# Designing a minibinder against a glutathione synthetase ATP-binding domain

The target, a bacterial protein containing a prokaryotic glutathione synthetase ATP-binding domain: MQPFLPRVLDEGEYSVIFFLGEYSHALLKTPKHGDFRVQEEHGGRITRVHATDALLDAARRALAPVAPVPLYARADFVRDDGAFLLMELELIEPALYFRMDESAPARFADALVAWMAEVSI

The starting binder, 84 residues long: QSLREKYLEKQAYLVIRELKKEFEEAFKDGDKDEMEDILYFMKMMAEYLEEKLDKRKFGKLLEKFLKKLEKVFKKLEKEFKKAQ

Co-folded model of the target and the binder:
């Protein structure tokens, strides 16, 4: 039986977004707690975070075996003690949270152009 | 068109579908700030792609993607205005 991961209930879930294997932005999504009435964390709060070296290293390791390099990816983690545990690697239909970084549109557009130029050759 | 090219084309179009889905979820939640941010992102992406298309000779795939993006943007923009 897997141990209960209390960090998921309190700290929340980290998401790290990549375009063509390059880090773009990260966020923290706080899950709802049991009572669905008016609580400050009801509906899940999403905040921009700066990916620490530890989080970014974990996310890069999770993405490294994916080939060919995907146009976009989201890696989701929870903190357990001093480590980040991969909860999900979403490559097909991820929410990408573009609004979390004002430079994300430009990064994605450059990635898309580069990717489509490769396909057109 | 190779199977690899078809797969990659579908992956690119999934971005447009995800943006529409995110907008519709924001609409259900009444999150007008998120709706506006999604529209802004789509507009900025379209403008960036138009600029890149003018400076580089890209194939029909990029042109088709841009047309689809602009069509979906216009639809969502109309929905946003109705929600105000």

The target site combines a largely hydrophobic helical surface, including Phe108, Leu112 and Trp115, with Tyr72 on a strand and the stretch from Ile92 to Arg99. Three binder helices lie against it. All structures and binding outcomes here are computed predictions, not laboratory measurements.

Each mutant is built on the best design so far and compared with it. Swaps are numbered along the binder and carry forward only where stated.

## Helix 1 and its neighbours

Is L8F/R56E a help, a hindrance or neither?

Result: Neither, by prediction. On helix 1, Phe8 keeps leucine's contact with target Trp115 and also reaches Val119. Binder loop position 56 has no lasting target contact with either charge.

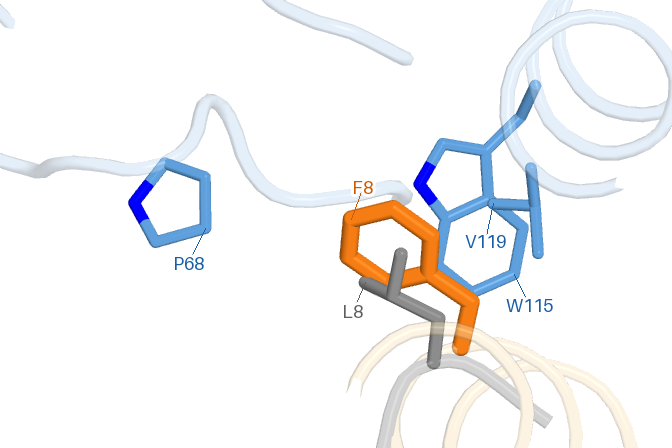
L8F beside target Pro68, Trp115 and Val119, with the old side chain gray, the new one orange and target residues blue. These views use one predicted model apiece and draw its polar contacts as dashes; the text follows the consensus of the predictions, so the two can differ.

Is E5F/M45N a gain, a loss or a wash?

Result: A predicted loss. Binder Glu5 originally rests on target Val119, and Met45, on helix 2, on target Phe108. The mutant cannot be placed reliably. Polar asparagine may suit that aromatic surface poorly, but either swap could be responsible.

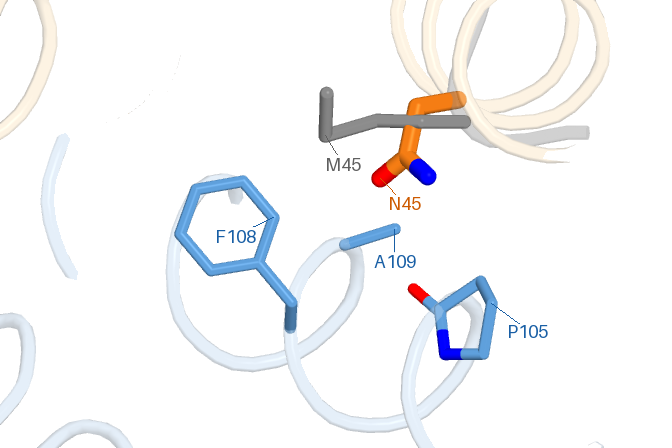
M45N beside target Pro105, Phe108 and Ala109.

What does L14I do to binding?

Result: It leaves predicted binding about the same. Leucine lies against target Ile92, whereas isoleucine only grazes Tyr72, Ile92 and Glu93. Binder Gln11 gains contact with target Trp115, which may compensate.

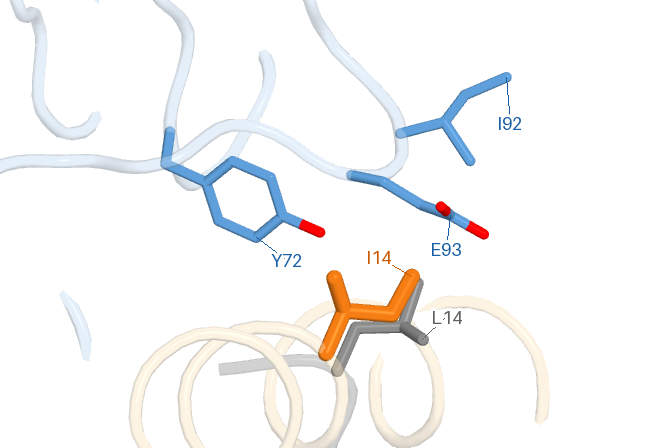
L14I beside target Tyr72, Ile92 and Glu93.

Does E9K/Q11E improve on the best design so far?

Result: No, modelled binding is on a par. Binder position 9 loses its faint touch on target Trp115. Position 11 gives up its packing and backbone hydrogen bond with target Tyr72 and leans on Trp115 instead.

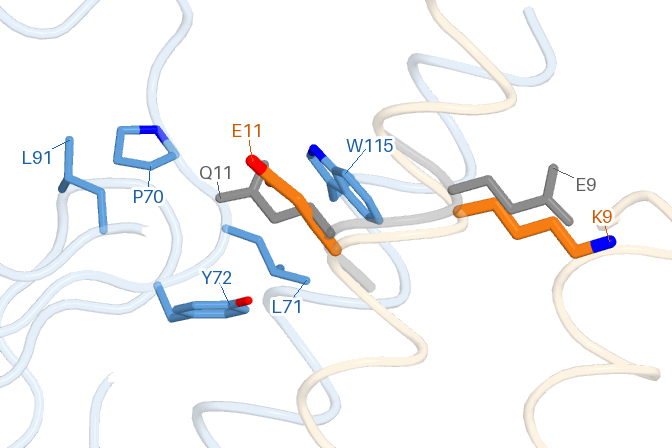
E9K/Q11E with target Leu71, Tyr72 and Trp115.

## Around target Glu93 and Arg99

Is the E18R mutant a stronger binder?

Result: Yes, it is predicted to be stronger, and E18R carries forward. Like glutamate, this helix 1 arginine lies on target Pro94 and Ala95, but it also reaches Glu93. A positive charge probably suits that acidic neighbour better than a negative one.

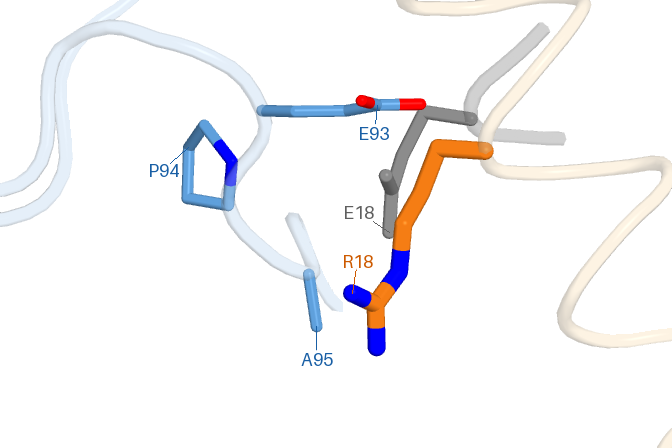
E18R beside target Glu93, Pro94 and Ala95.

How would you characterise the effect of E34R?

Result: Unfavourable, as computed binding suffers. Glu34, on binder helix 2, forms a salt bridge with target Arg99. The swap replaces that pair with two nearby positive charges, which likely repel.

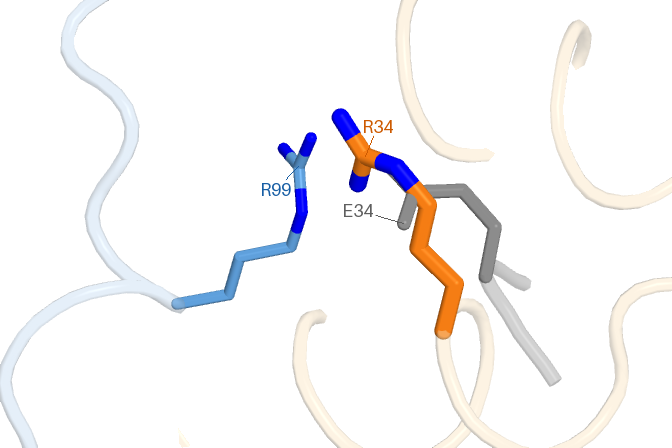
E34R beside target Arg99.

What is your verdict on E9Q/D37I: help, hindrance or neither?

Result: Neither, in the prediction. Binder position 9 touches target Trp115 before and after. Ile37 sits against target Arg99, which aspartate only brushes, while binder Arg18 loses contact with target Pro94.

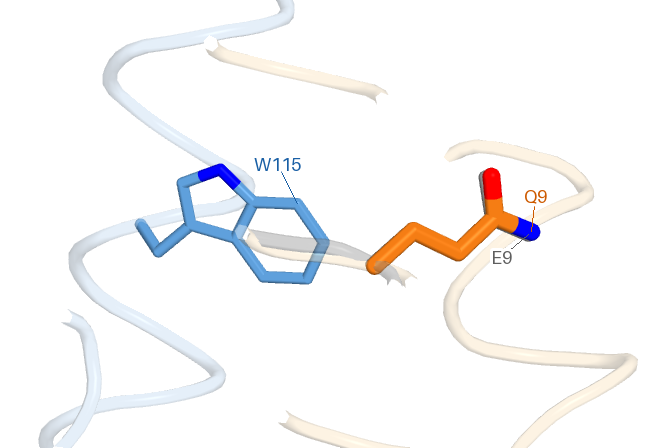
E9Q beside target Trp115.

A quick check on R18M: gain, loss or wash?

Result: A loss in expected binding. Methionine keeps target Glu93 and Pro94 and trades Ala95 for Tyr72 and Leu96, while binder Phe58 leaves target Val113. The new packing apparently cannot replace a positive charge near Glu93.

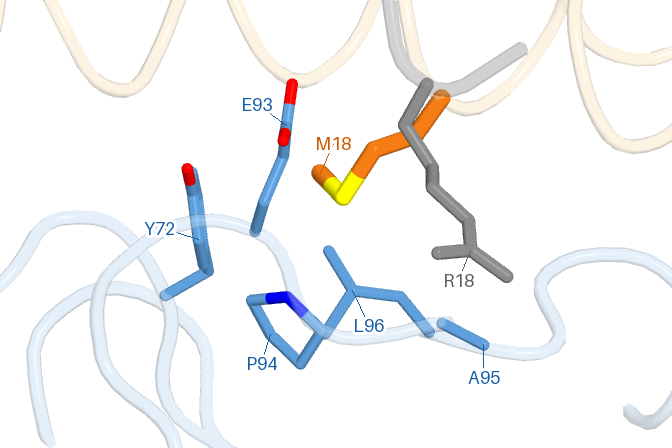
R18M among target Tyr72 and Glu93 to Leu96.

## The aromatic patch at target Phe98 and Phe108

What happens to binding with V15L?

Result: Predicted binding is impaired. Both side chains reach from helix 1 to target Tyr72, Phe98 and Phe108, and the mutant even adds contacts elsewhere. The contacts do not explain the decline, though the larger leucine may crowd this spot.

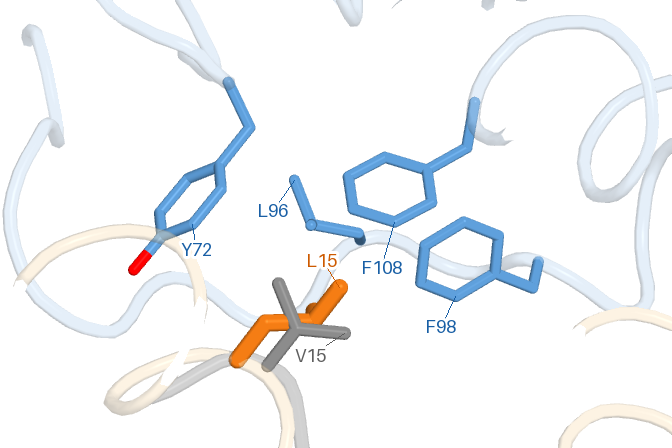
V15L among target Tyr72, Leu96, Phe98 and Phe108.

Compared with the best design so far, does V15P improve binding?

Result: No, modelled binding declines. Proline keeps target Tyr72 and Phe108 but exchanges Phe98 for Leu96. Binder Arg4, Glu5 and Arg18 lose their respective contacts with target Glu118, Val119 and Glu93. Such scattered losses suggest that proline distorts helix 1 here.

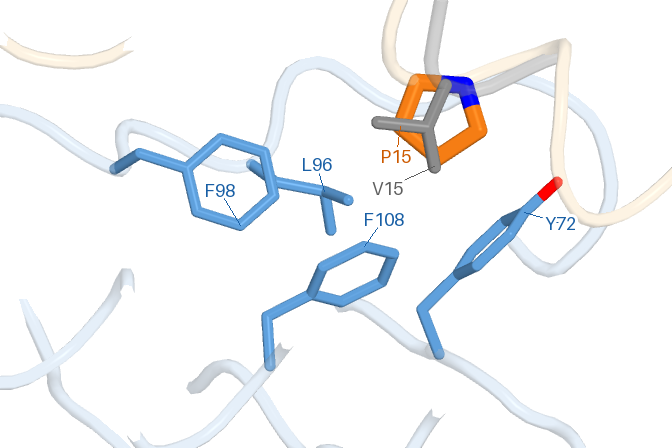
V15P among target Tyr72, Leu96, Phe98 and Phe108.

Does the M45R mutant bind more strongly?

Result: No, it is predicted to be far weaker. Methionine lies against target Phe108, whereas arginine yields no dependable bound arrangement. Burying a charge on this hydrophobic surface is probably costly, consistent with the earlier mutant containing M45N.

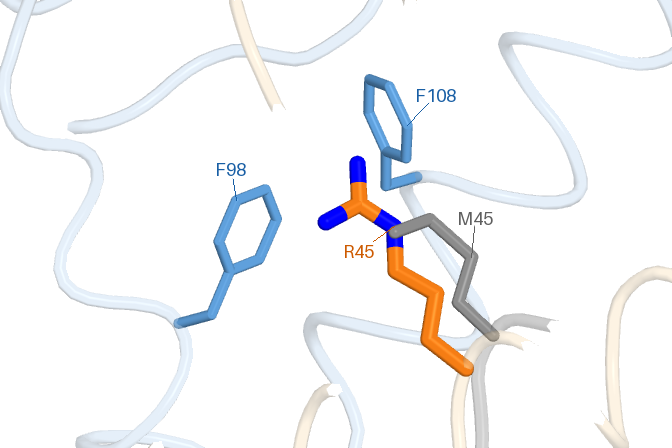
M45R beside target Phe98 and Phe108.

## Along helix 1 and across to helix 2

What is the effect of Y7L?

Result: Favourable, as computed binding improves, and Y7L joins E18R. Tyrosine only skims target Pro68, Pro70 and Leu91, while leucine settles against Pro68. The smaller hydrophobic side chain may fit this edge better, and leucine also favours helix formation.

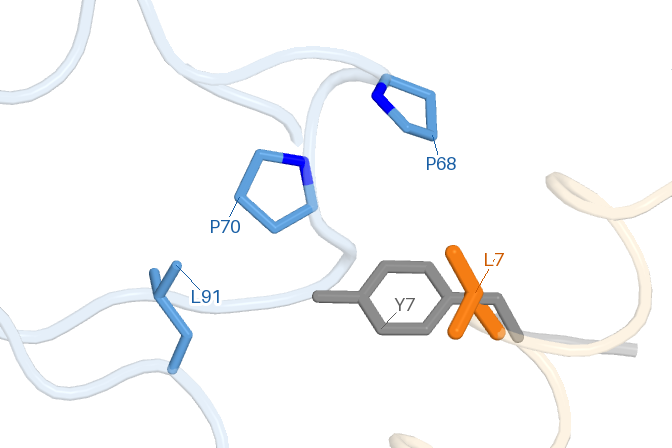
Y7L beside target Pro68, Pro70 and Leu91.

Does L8I help, hinder or do neither?

Result: It hinders predicted binding. Both isomers touch target Leu71 and Trp115, so the contacts offer no explanation. Isoleucine's branching next to the backbone may suit the helix less well than leucine or the phenylalanine tolerated earlier.

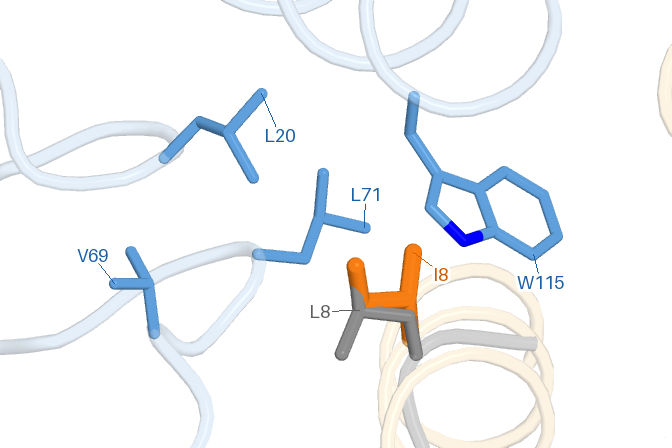
L8I beside target Leu20, Val69, Leu71 and Trp115.

Is R4T/R18M a gain, a loss or a wash?

Result: A large predicted loss. Binder position 4 surrenders its salt bridge to target Glu118 and its contact with Pro68, touching Val119 instead. Met18 packs as in the single mutant, and binder Gln11 loses its backbone hydrogen bond to target Tyr72. R18M alone is already unfavourable in an earlier design, and losing a second arginine plausibly adds to the cost.

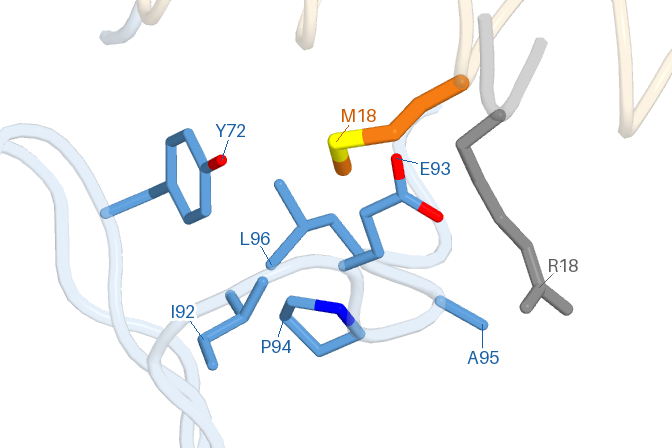
R18M among target Tyr72 and Ile92 to Leu96.

What does D37N do to binding?

Result: It leaves expected binding essentially unchanged. Aspartate hardly reaches target Arg99, and asparagine has no persistent partner, so this charge seems dispensable. Elsewhere, binder Arg4 gains a hydrogen bond to the backbone of target Val69.

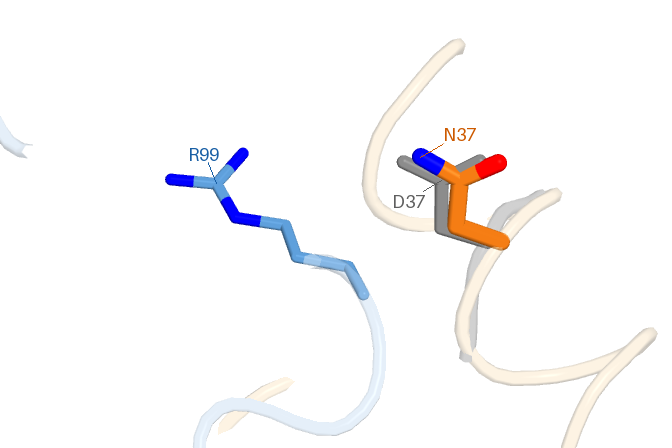
D37N beside target Arg99.

Does R18N improve on the best design so far?

Result: No, modelled binding declines sharply. Asparagine hydrogen-bonds to the backbone of target Pro94 but loses arginine's packing along Glu93 to Ala95. Binder Gln11 also loses its backbone bond to target Tyr72. Asparagine lacks both charge and reach, which may be why the drop is larger than with methionine alone.

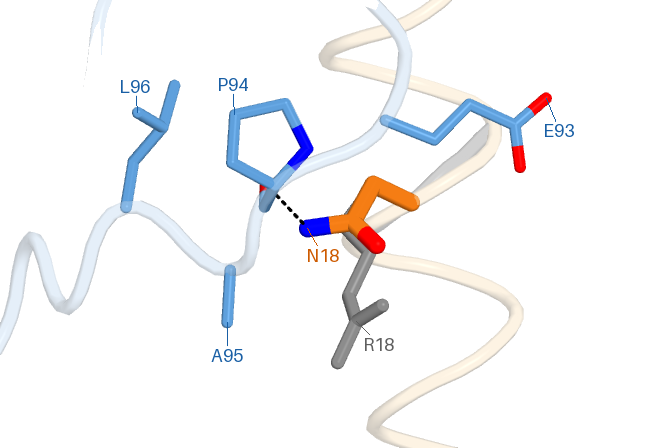
R18N beside target Glu93 to Leu96.

Is the Q11P/F41M mutant a stronger binder?

Result: Yes, it is predicted to be stronger, and both swaps are kept. Binder Pro11 retains the packing and backbone hydrogen bond with target Tyr72, but gives up glutamine's packing on Leu71 and its bonds to the backbones of target Leu71, Tyr72 and Leu91. On helix 2, Met41 keeps phenylalanine's contacts with target Phe98 and Pro105 and drops Arg99.

The surroundings shift too. Binder Leu8 leaves target Leu71 and gains a backbone hydrogen bond to Trp115, binder Met45 reaches target Phe98, and binder Arg4 and Leu7 leave target Pro68. The helices may be settling into a better fit, but neither swap can be credited alone.

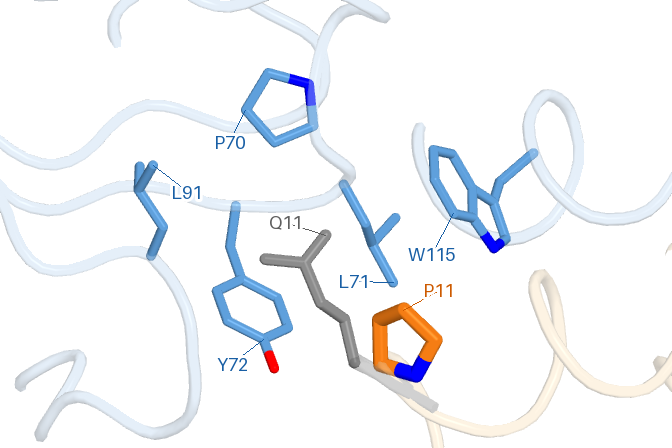
Q11P with target Leu71, Tyr72, Leu91 and Trp115.

## The whole interface

The best design overall carries Y7L/Q11P/E18R/F41M. It is predicted to bind far better than the start, with a confidently modelled interface.

Its sequence: QSLREKLLEKPAYLVIRRLKKEFEEAFKDGDKDEMEDILYMMKMMAEYLEEKLDKRKFGKLLEKFLKKLEKVFKKLEKEFKKAQ

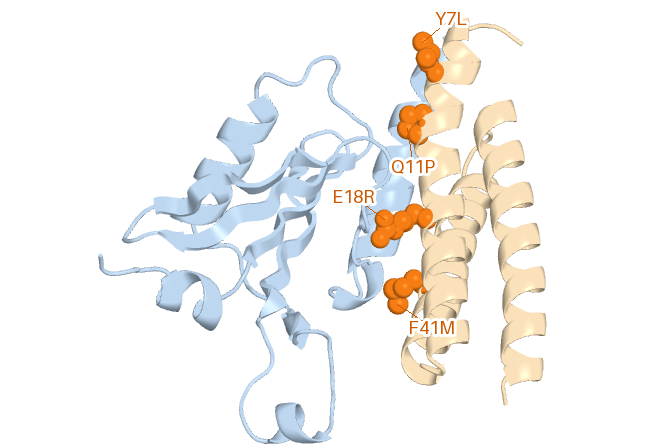
The final complex, with the target pale blue, the binder pale orange and side chains that differ from the start as orange spheres.

The predictions favour a hydrophobic centre, with compact Val15 and flexible Met45 on the binder facing target Phe98 and Phe108. Binder Leu49, Leu61, Leu62 and Phe65 extend this surface over target Leu112 and Met116, though no swap tests them. Leucine is favoured at binder position 7, leucine or phenylalanine suits position 8, and Pro11 and Met41 are supported only as a pair.

Around that centre, the predictions favour complementary charges: binder Arg18 near target Glu93, binder Glu34 against target Arg99 and, less certainly, binder Arg4 against target Glu118. Binder positions 9, 14, 37 and 56 tolerate the swaps tried. The computed outcomes argue against arginine at 34 or 45, neutral or acidic replacements for Arg18, isoleucine at 8, and leucine or proline at 15.